# Mutating a minibinder against a Eubacterium phosphoesterase

The target was a calcineurin-like phosphoesterase domain-containing protein from Eubacterium, and the sequence used may represent a single domain. The binding site combined loops rich in histidines and acidic residues with hydrophobic patches on nearby helices and strands.

Target sequence: MMKTITFAHLSDLHILKDYGNSMFKDMVGHMEKKPCEVLEGIAGWLRDNAGKLDFVLLTGDLVHEGGADEYCYLKMLLEEYFDGTPVCPVLGNHDRVAAFHEGYENSEPGTEPVYYAREFDGLQLIVLDSSVGCDATHHSGRFDEAQFVFLEKALEKKMPRGHIVAFHHPAFDEWADERVSAFGVEGSERLGEIISGKNVLALLSGHTHENINTTFYGVPAYTAESTAFGVAINEKGMYMTPAAGFNLCTVTDRTLRVETLSYPPNDQPITEPIPLEALGQMMKNA

Starting minibinder, 86 residues: KEALMQRVVDKINRLLKISRDDPDVFTPQRADMLERFGQGLIAWLQGRKDKFSDEQFEAAAKDVVELFLMPQFRMVRIGRAEKAAQ

Structure prediction before any mutation:
């Protein structure tokens, strides 16, 4: 009997050490819960409902603004909220690589992109850093040559459960206009050719603050909602919402199941409970 | 901060030009809405450049451009759906 691997896919956490003195709070002003409070609530829900997680995947935009102190604060929160569970971070366009190295990894600040592979009982998680070259006026995802070489080599490993590839910017190509398609990964054709036919169960991303389910070169691709805020657009304009969500994921053999979940959950009952004994009798009488 | 501010303004103006130049996708009403939104975001950022650290301001500049960019992405989708329904 093969064991199920269970993990949480969280994204766009936008953690702030000093929320009250931040440009983020100045911009959003109406937020009822801080990003860290929502993250704590999600972690609590996972403890109560998901059993033991094998790992937690964070697909970028880990902190909203700031430096090494904010990444140190993030590390402390994750250790508290997900005690004993491996955490696999991805960097997004809001993250600062040098600050991550210094504050999260407790190492010298440097410019090396954050990419790596981890194995979990026959499943390989491959993390890439699509934030390479992102700044205040360049927002699309990019991978440098070293990362493409790394990905090709990682996918040569024979993994009984296959591979999951995670990065912040989604690999969009189809419905985005080239003139405004700065949301996704540049050079996504090369990415698609590398992963095609390589037993990749899914691409997991964030960035859009939306739950998007699609395919890319025949590979399932999912973005998670933000744990901090949602985005809505209508005829009056664009606005941020209190919508928050995450994915609960399970791998059985080579099957990936993705449950998309809102936080807080919409679980108010509309019926009285039906005891299991009574339910069995009802089914007999149908 | 002034050089960063100018780069933000230039980026938003380039995106506004795209929305003006494609009436098949961006209706005049949506292009007008995007103009007001972009100018509002620029003004918001300008009003805060002296209140916050360089690091905070740089992060906010990313937000301003991304918040402007996201509606462009969604409005391209909406505009194509409206045209197809004709």
């Amino acid at each position: 009997m093969m064991k199920t691997i269970t993990f949480a896919h969280l994204s766009d956490l936008h953690i702030l050490k000093d929320y009250g003195n931040s440009m983020f709070k100045d911009m959003v002003g109406h937020m009822e819960k801080k990003p860290c409070e929502v993250l704590e609530g999600i972690a609590g829900w996972l403890r109560d409902n998901a059993g033991k997680l094998d790992f937690v995947l964070l697909t970028g935009d880990l902190v909203h603004e700031g430096g090494a102190d904010e990444y140190c604060y993030l590390k402390m929160l994750l250790e508290e909220y997900f005690d004993g569970t491996p955490v696999c971070p991805v960097l997004g366009n809001h993250d600062r690589v040098a600050a991550f190295h210094e504050g999260y990894e407790n190492s010298e600040p440097g410019t090396e992109p954050v990419y790596y592979a981890r194995e979990f009982d026959g499943l390989q998680l491959i993390v890439l850093d699509s934030s390479v070259g992102c700044d205040a006026t360049h927002h699309s995802g990019r991978f440098d040559e070293a990362q493409f070489v790394f990905l090709e080599k990682a996918l040569e490993k024979k993994m009984p459960r296959g591979h999951i590839v995670a990065f912040h910017h989604p690999a969009f190509d189809e419905w985005a206009d080239e003139r405004v398609s700065a949301f996704g990964v540049e050079g996504s054709e090369r990415l698609g050719e590398i992963i095609s036919g390589k037993n990749v169960l899914a691409l997991l991303s964030g960035h859009t603050h939306e739950n998007i389910n699609t395919t890319f070169y025949g590979v399932p691709a999912y973005t998670a909602e933000s744990t901090a805020f949602g985005v809505a657009i209508n005829e009056k304009g664009m606005y941020m919402t209190p919508a928050a969500g995450f994915n609960l994921c399970t791998v059985t053999d080579r099957t990936l199941r993705v449950e998309t979940l809102s936080y807080p959950p919409n679980d108010q009952p509309i019926t009285e409970p039906i005891p299991l004994e009574a339910l069995g009798q009802m089914m007999k009488n149908a | 901060k002034e050089a960063l501010m100018q780069r933000v303004v230039d980026k938003i103006n380039r995106l506004l030009k795209i929305s003006r130049d494609d009436p098949d996708v961006f209706t005049p009403q949506r292009a007008d809405m995007l103009e007001r939104f972009g100018q509002g975001l620029i003004a918001w950022l300008q009003g805060r450049k002296d209140k916050f650290s360089d690091e905070q301001f740089e992060a906010a500049a990313k937000d301003v451009v991304e918040l402007f960019l996201m509606p462009q992405f969604r409005m391209v989708r909406i505009g194509r759906a409206e045209k197809a329904a004709q």

The binder's third helix made most of the initial contacts, reaching from the target's polar loops around N93 and H139 to its strand residues I233 and M238. The second helix lay against target M23, D26 and M27, and the first touched target R179.

All structures and binding outcomes here were computed, and only experiments could confirm them. Each trial applied a pair of binder mutations to the baseline, the best design up to that point.

## Trial 1: E66R and M70R

In helix 3, E66 hydrogen-bonded to target N93 and lay against H139, while M70 touched target V231. With arginine at both positions, the design was far less likely to bind, by the model, and was dropped.

No reliable bound arrangement emerged, so there were no new contacts to inspect. Long, positively charged side chains may have been hard to fit into the middle of the interface.

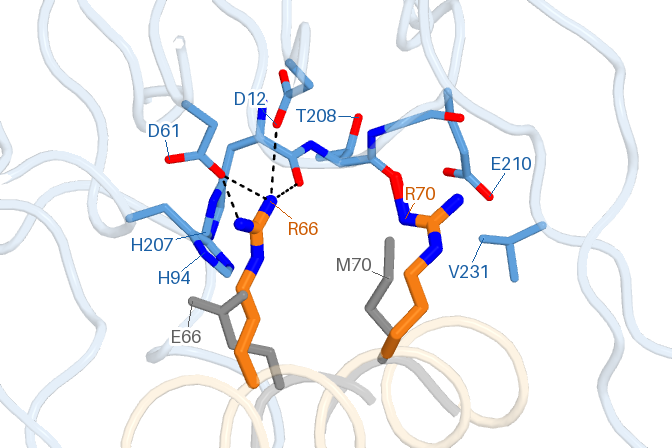
Binder mutations E66R and M70R, with old side chains in gray, new ones in orange, and target residues including D61, H94, H207 and V231 in blue. In every panel, a dashed line is a polar contact in that particular model; some don't hold up in repeat predictions, and the text doesn't count them.

## Trial 2: P71F and R80Y

P71, in helix 3, rested on target I233 and M238. Further along, R80 formed a salt bridge with target D177 and a hydrogen bond to the backbone of W175. The model rated the mutant more likely to bind, and it became the baseline.

F71 kept the proline's partners and added target V231 and Y239, whereas Y80 only grazed target D177. Phenylalanine probably covered the hydrophobic strands better, and removing a proline may have steadied the helix, although this trial did not separate the mutations.

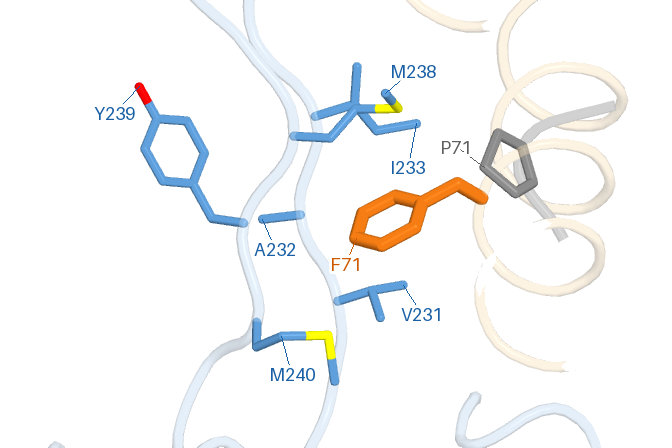
P71F beside target V231, I233, M238 and Y239.

## Trial 3: R74L and R77L

Both of these helix 3 arginines formed salt bridges with target E210. R74 also touched target I233 and hydrogen-bonded to the backbone of V231. Swapping them for leucines made predicted binding less likely, so the baseline stood.

L74 lay against target V231, A232 and I233, and L77 hardly reached target I212. Hydrophobic contact apparently did not make up for leaving the target's glutamate without these positive partners.

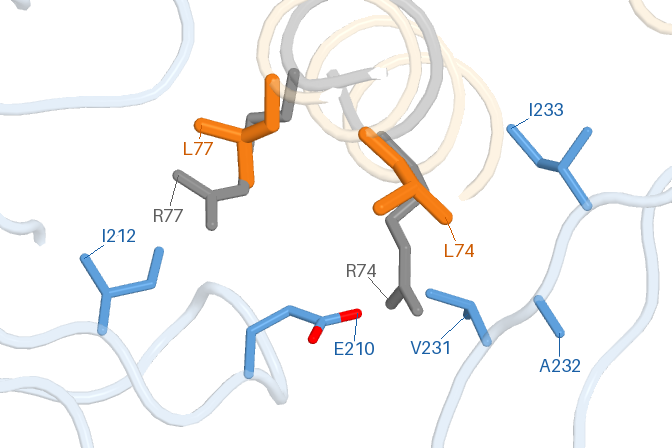
R74L and R77L with target E210, I212, V231 and I233.

## Trial 4: M33D and R77Y

M33, in helix 2, sat against target G237 and M238, and R77 paired with target E210. This variant came out far less likely to bind in the model and was discarded.

Neither new side chain held a lasting contact with the target, and binder F73 and M75 also lost hydrophobic contacts. Trading a methionine at a nonpolar patch for a short acid, while also removing a salt bridge, plausibly explained the drop.

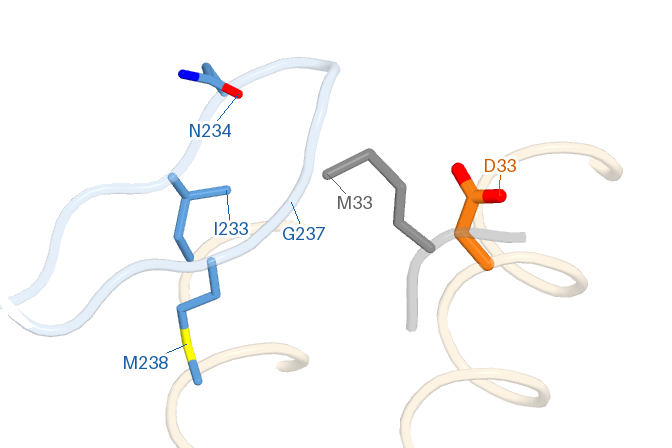
M33D near target I233, N234, G237 and M238.

## Trial 5: A60I and V76I

Both helix 3 residues made only glancing contact, A60 with target M23 and V76 with target D177 and V180. By the model, the isoleucine version was less likely to bind, and it was not kept.

I60 now packed against target M23, and I76 against target R179 and V180. However, binder M70 lost target F229, and binder F71 lost target V231. The extra bulk may have shifted the helix, gaining contact in one place at the expense of another.

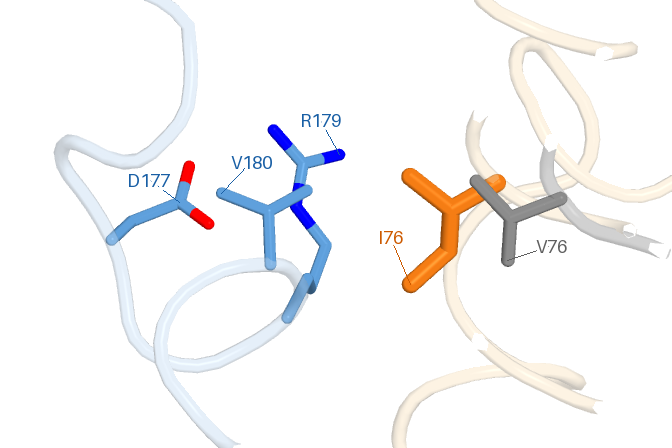
V76I alongside target D177, R179 and V180.

## Trial 6: F52Y and Q72E

Neither F52, in the loop before helix 3, nor Q72, within that helix, had a consistent target contact in the baseline. Together the mutations raised the predicted likelihood of binding, and both joined the baseline.

Y52 lay against target M23 and hydrogen-bonded to D26, while E72 contacted target R179. Tyrosine seemed suited to this spot, offering a ring to the methionine and a hydroxyl to the aspartate. The glutamate may have complemented the arginine's charge, though no salt bridge appeared.

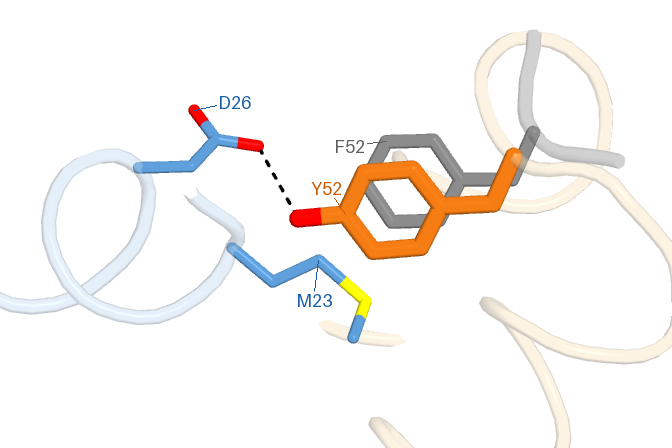
F52Y with target M23 and D26.

## Trial 7: Y52W and F73Y

Y52 engaged target M23 and D26, and F73, in helix 3, occupied a pocket of target F172, V180, F183, T208 and I212. Enlarging both aromatics left the design less likely to bind, according to the model, and the baseline was retained.

W52 merely brushed target N21, and binder R48 lost its salt bridge to target D26. Y73 kept most of the pocket but lost target I212. The disturbance around the loop could have mattered as much as the added hydroxyl.

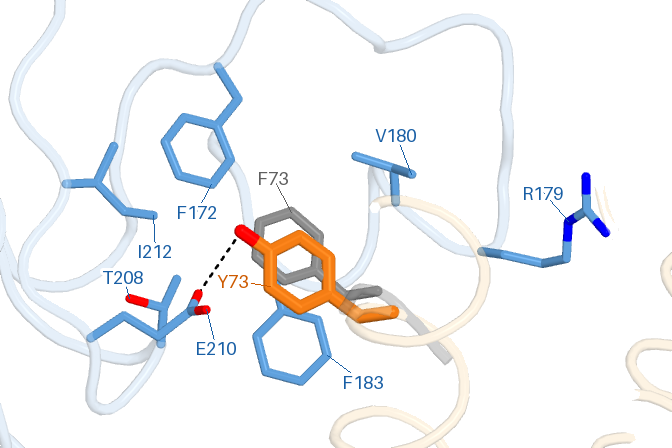
F73Y among target F172, V180, F183, T208 and I212.

## Trial 8: Q56I and F73W

Q56, early in helix 3, touched target M23, while F73 sat in its largely hydrophobic pocket. The model judged this pair less likely to bind, and neither mutation was carried forward.

I56 still touched target M23, but the salt bridge from binder R48 to target D26 disappeared. W73 exchanged target F172 and V180 for W175 and E210, suggesting that the larger ring had to sit differently. Either change could have been responsible.

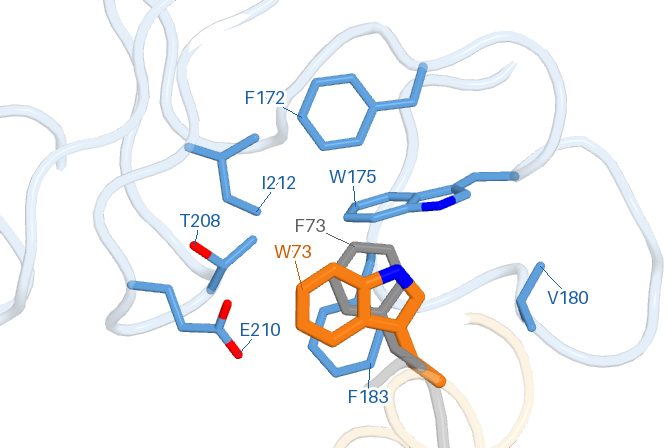
F73W with target F172, W175, F183, E210 and I212.

## Trial 9: R48N and F71A

R48, in helix 2, paired with target D26, and F71 covered target V231, I233, M238 and Y239. Binding became less likely in the prediction, so the baseline kept both residues.

N48 found no stable partner, and A71 reached only target M238. The result fitted a need for hydrophobic bulk at position 71, but the lost salt bridge could also have contributed.

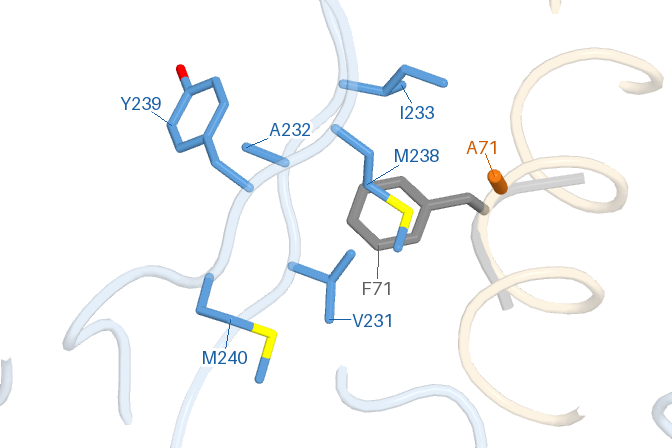
F71A beside target V231, I233, M238 and Y239.

## Trial 10: K11L and F73E

K11, in helix 1, touched target T137 and hydrogen-bonded to its backbone. F73 lay in the pocket around target F183. The mutant was about as likely to bind as the baseline, by the model, and did not replace it.

L11 stayed against target T137 without the hydrogen bond, and E73 retained only target V180 and F183. The contacts did not readily explain why a charge was tolerated here. New packing by binder L69, M70 and F71 may have compensated, or K11L may have offset a loss.

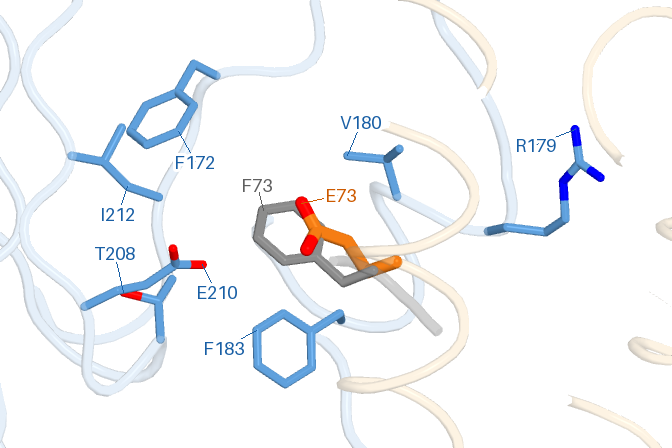
F73E among target F172, R179, V180 and F183.

## Trial 11: L34I and Y80R

L34, in helix 2, skimmed target M238. In this baseline, Y80 lay against target W175 and D177 and hydrogen-bonded to the latter. The computed chance of binding fell, and the pair was rejected.

I34 made no regular target contact. R80 touched target W175, formed a salt bridge with D177 and bonded to the backbone of E174, but it also came close to the positively charged target R179. That repulsion might have favored tyrosine, although a branched isoleucine in helix 2 could have carried its own cost.

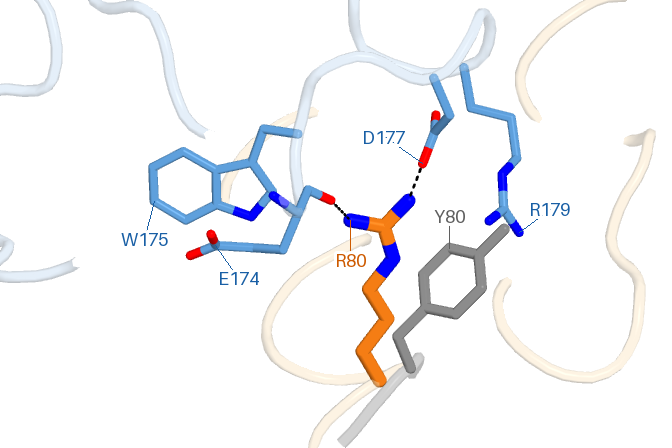
Y80R near target E174, W175, D177 and R179.

## Trial 12: R48K and E72L

R48 formed a salt bridge with target D26, and E72 leaned on target R179. The modelled likelihood of binding was essentially unchanged, and the baseline stayed.

K48 preserved the salt bridge, and L72 preserved the contact with target R179. This suggested that either positive residue could serve at position 48, and that a negative charge at position 72 was dispensable.

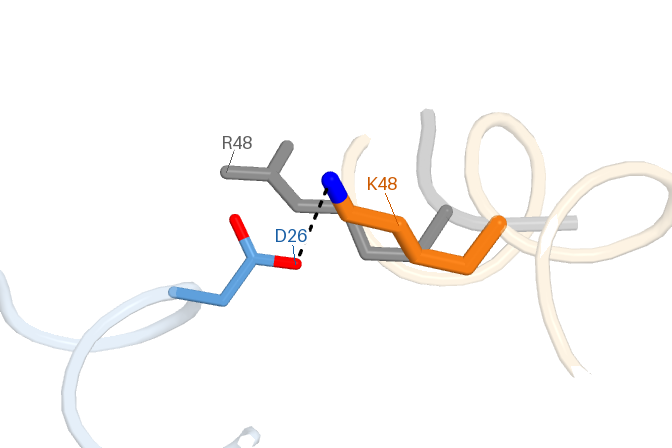
R48K with target D26.

## Trial 13: Q56P and F73M

Q56 rested on target M23, and F73 spanned the pocket from target F172 to I212. With proline and methionine in their places, the design was predicted to be less likely to bind and was set aside.

P56 no longer held the target, and binder R48 and Y52 lost their respective contacts with target D26 and M23. M73 reached only target V180, F183 and T208. Proline may have distorted the start of helix 3 and the adjoining loop, so the loss could not be pinned on the pocket.

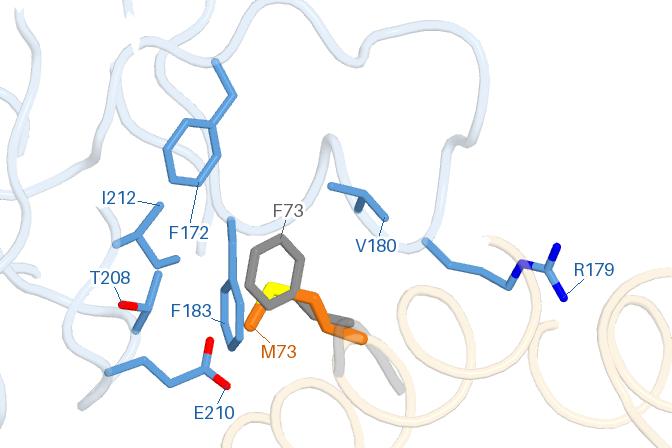
F73M among target F172, V180, F183, T208 and I212.

## Trial 14: W44F and Y52H

W44, in helix 2, covered target D26 and M27, next to Y52 on target M23 and D26. The smaller rings gave a design that the model considered less likely to bind, leaving the baseline in place.

F44 contacted target M23 and M27. H52 still touched target M23 but lacked the hydrogen bond to D26. Losing these interactions with the target's aspartate was a plausible cause, echoing the Y52W variant.

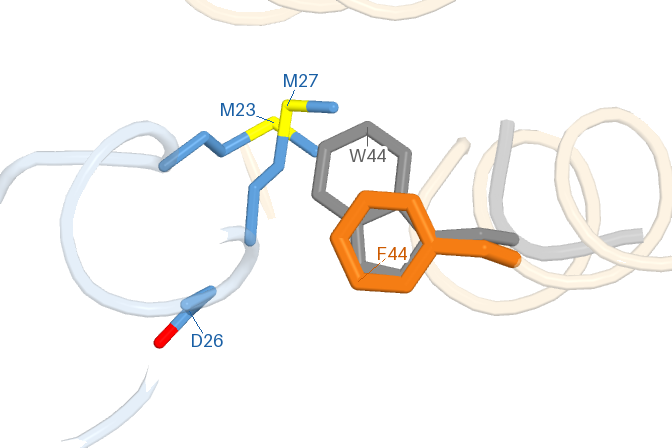
W44F beside target M23, D26 and M27.

## Trial 15: A60D and E66K

A60 lightly touched target M23. E66 hydrogen-bonded to target N93 and H94 and packed against H139 and H207, though it sat near the like-charged target D61. By the model, the new charges made binding less likely, and they were not adopted.

K66 formed salt bridges with target D12 and D61 but gave up the glutamate's hydrogen bonds, while D60 landed near the acidic target E65. That repulsion and the lost bonds may have outweighed the new ion pairs.

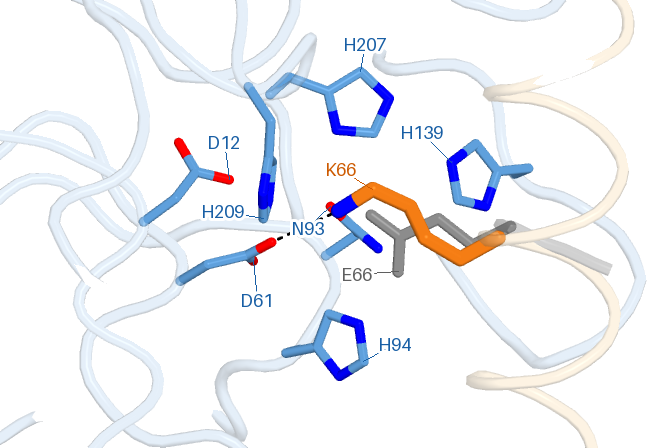
E66K with target D12, D61, N93, H94, H139 and H207.

## Trial 16: L4Y and R14I

In helix 1, L4 just reached target A136 and T137, and R14 had no persistent target contact. The prediction made this mutant less likely to bind, so it too was dropped.

Y4 settled against target A136, and I14 remained unengaged. Elsewhere, hydrogen bonds from binder K11 to target T137 and from binder S19 to target R179 vanished. A shift in helix 1 was possible, but the mutated residues' own contacts did not explain the result.

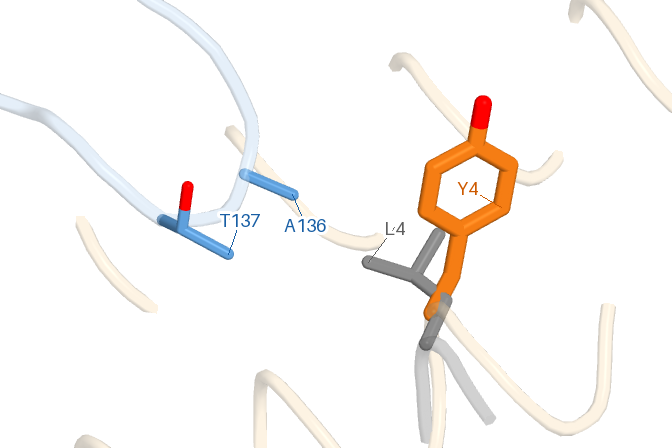
L4Y near target A136 and T137.

## The resulting design: F52Y, P71F, Q72E and R80Y

The best design came from trial 6 and included the mutations from trial 2. By the model, it was far more likely to bind than the starting design, and its interface was predicted with confidence.

Final sequence: KEALMQRVVDKINRLLKISRDDPDVFTPQRADMLERFGQGLIAWLQGRKDKYSDEQFEAAAKDVVELFLMFEFRMVRIGYAEKAAQ

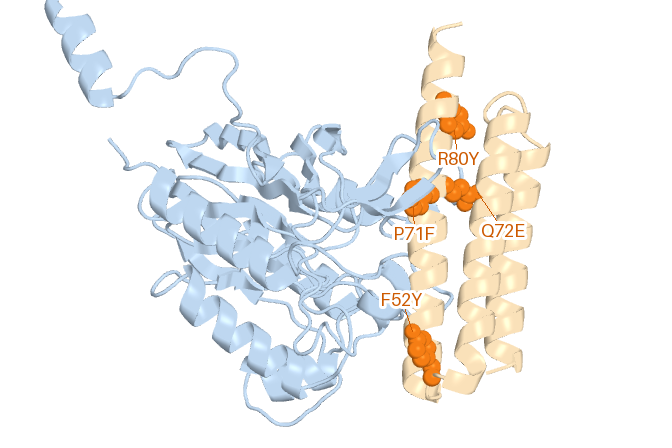
The whole final complex, with the target in pale blue, the binder in pale orange and side chains that differ from the start as orange spheres.

## What this target wants from a binder

The predictions favored an interface carried by helix 3, with hydrophobic side chains facing the target's strands: phenylalanine at binder position 71, methionine at 70 and, from helix 2, methionine at 33. Phenylalanine at 73 filled the neighboring pocket, but the case for it was weaker. Tyrosine, tryptophan and methionine all lost ground alongside other mutations, while a glutamate variant held level.

Around that core, the favored binder matched the target's polar groups. It had glutamate at 66 for target N93 and H94, arginines at 74 and 77 for target E210, and tyrosine at 80 for target W175 and D177. The target's M23, D26 and M27 patch was best served by tryptophan at 44, tyrosine at 52 and either arginine or lysine at 48. Position 72 accepted glutamate or leucine.

Because mutations came in pairs, each of these preferences remained an inference. With that caveat, the predictions argued against positive charges at binder positions 66 and 70, aspartate at 33 or 60, proline at 56, alanine at 71, extra bulk at 60 and 76, and giving up the salt bridges to target D26 and E210.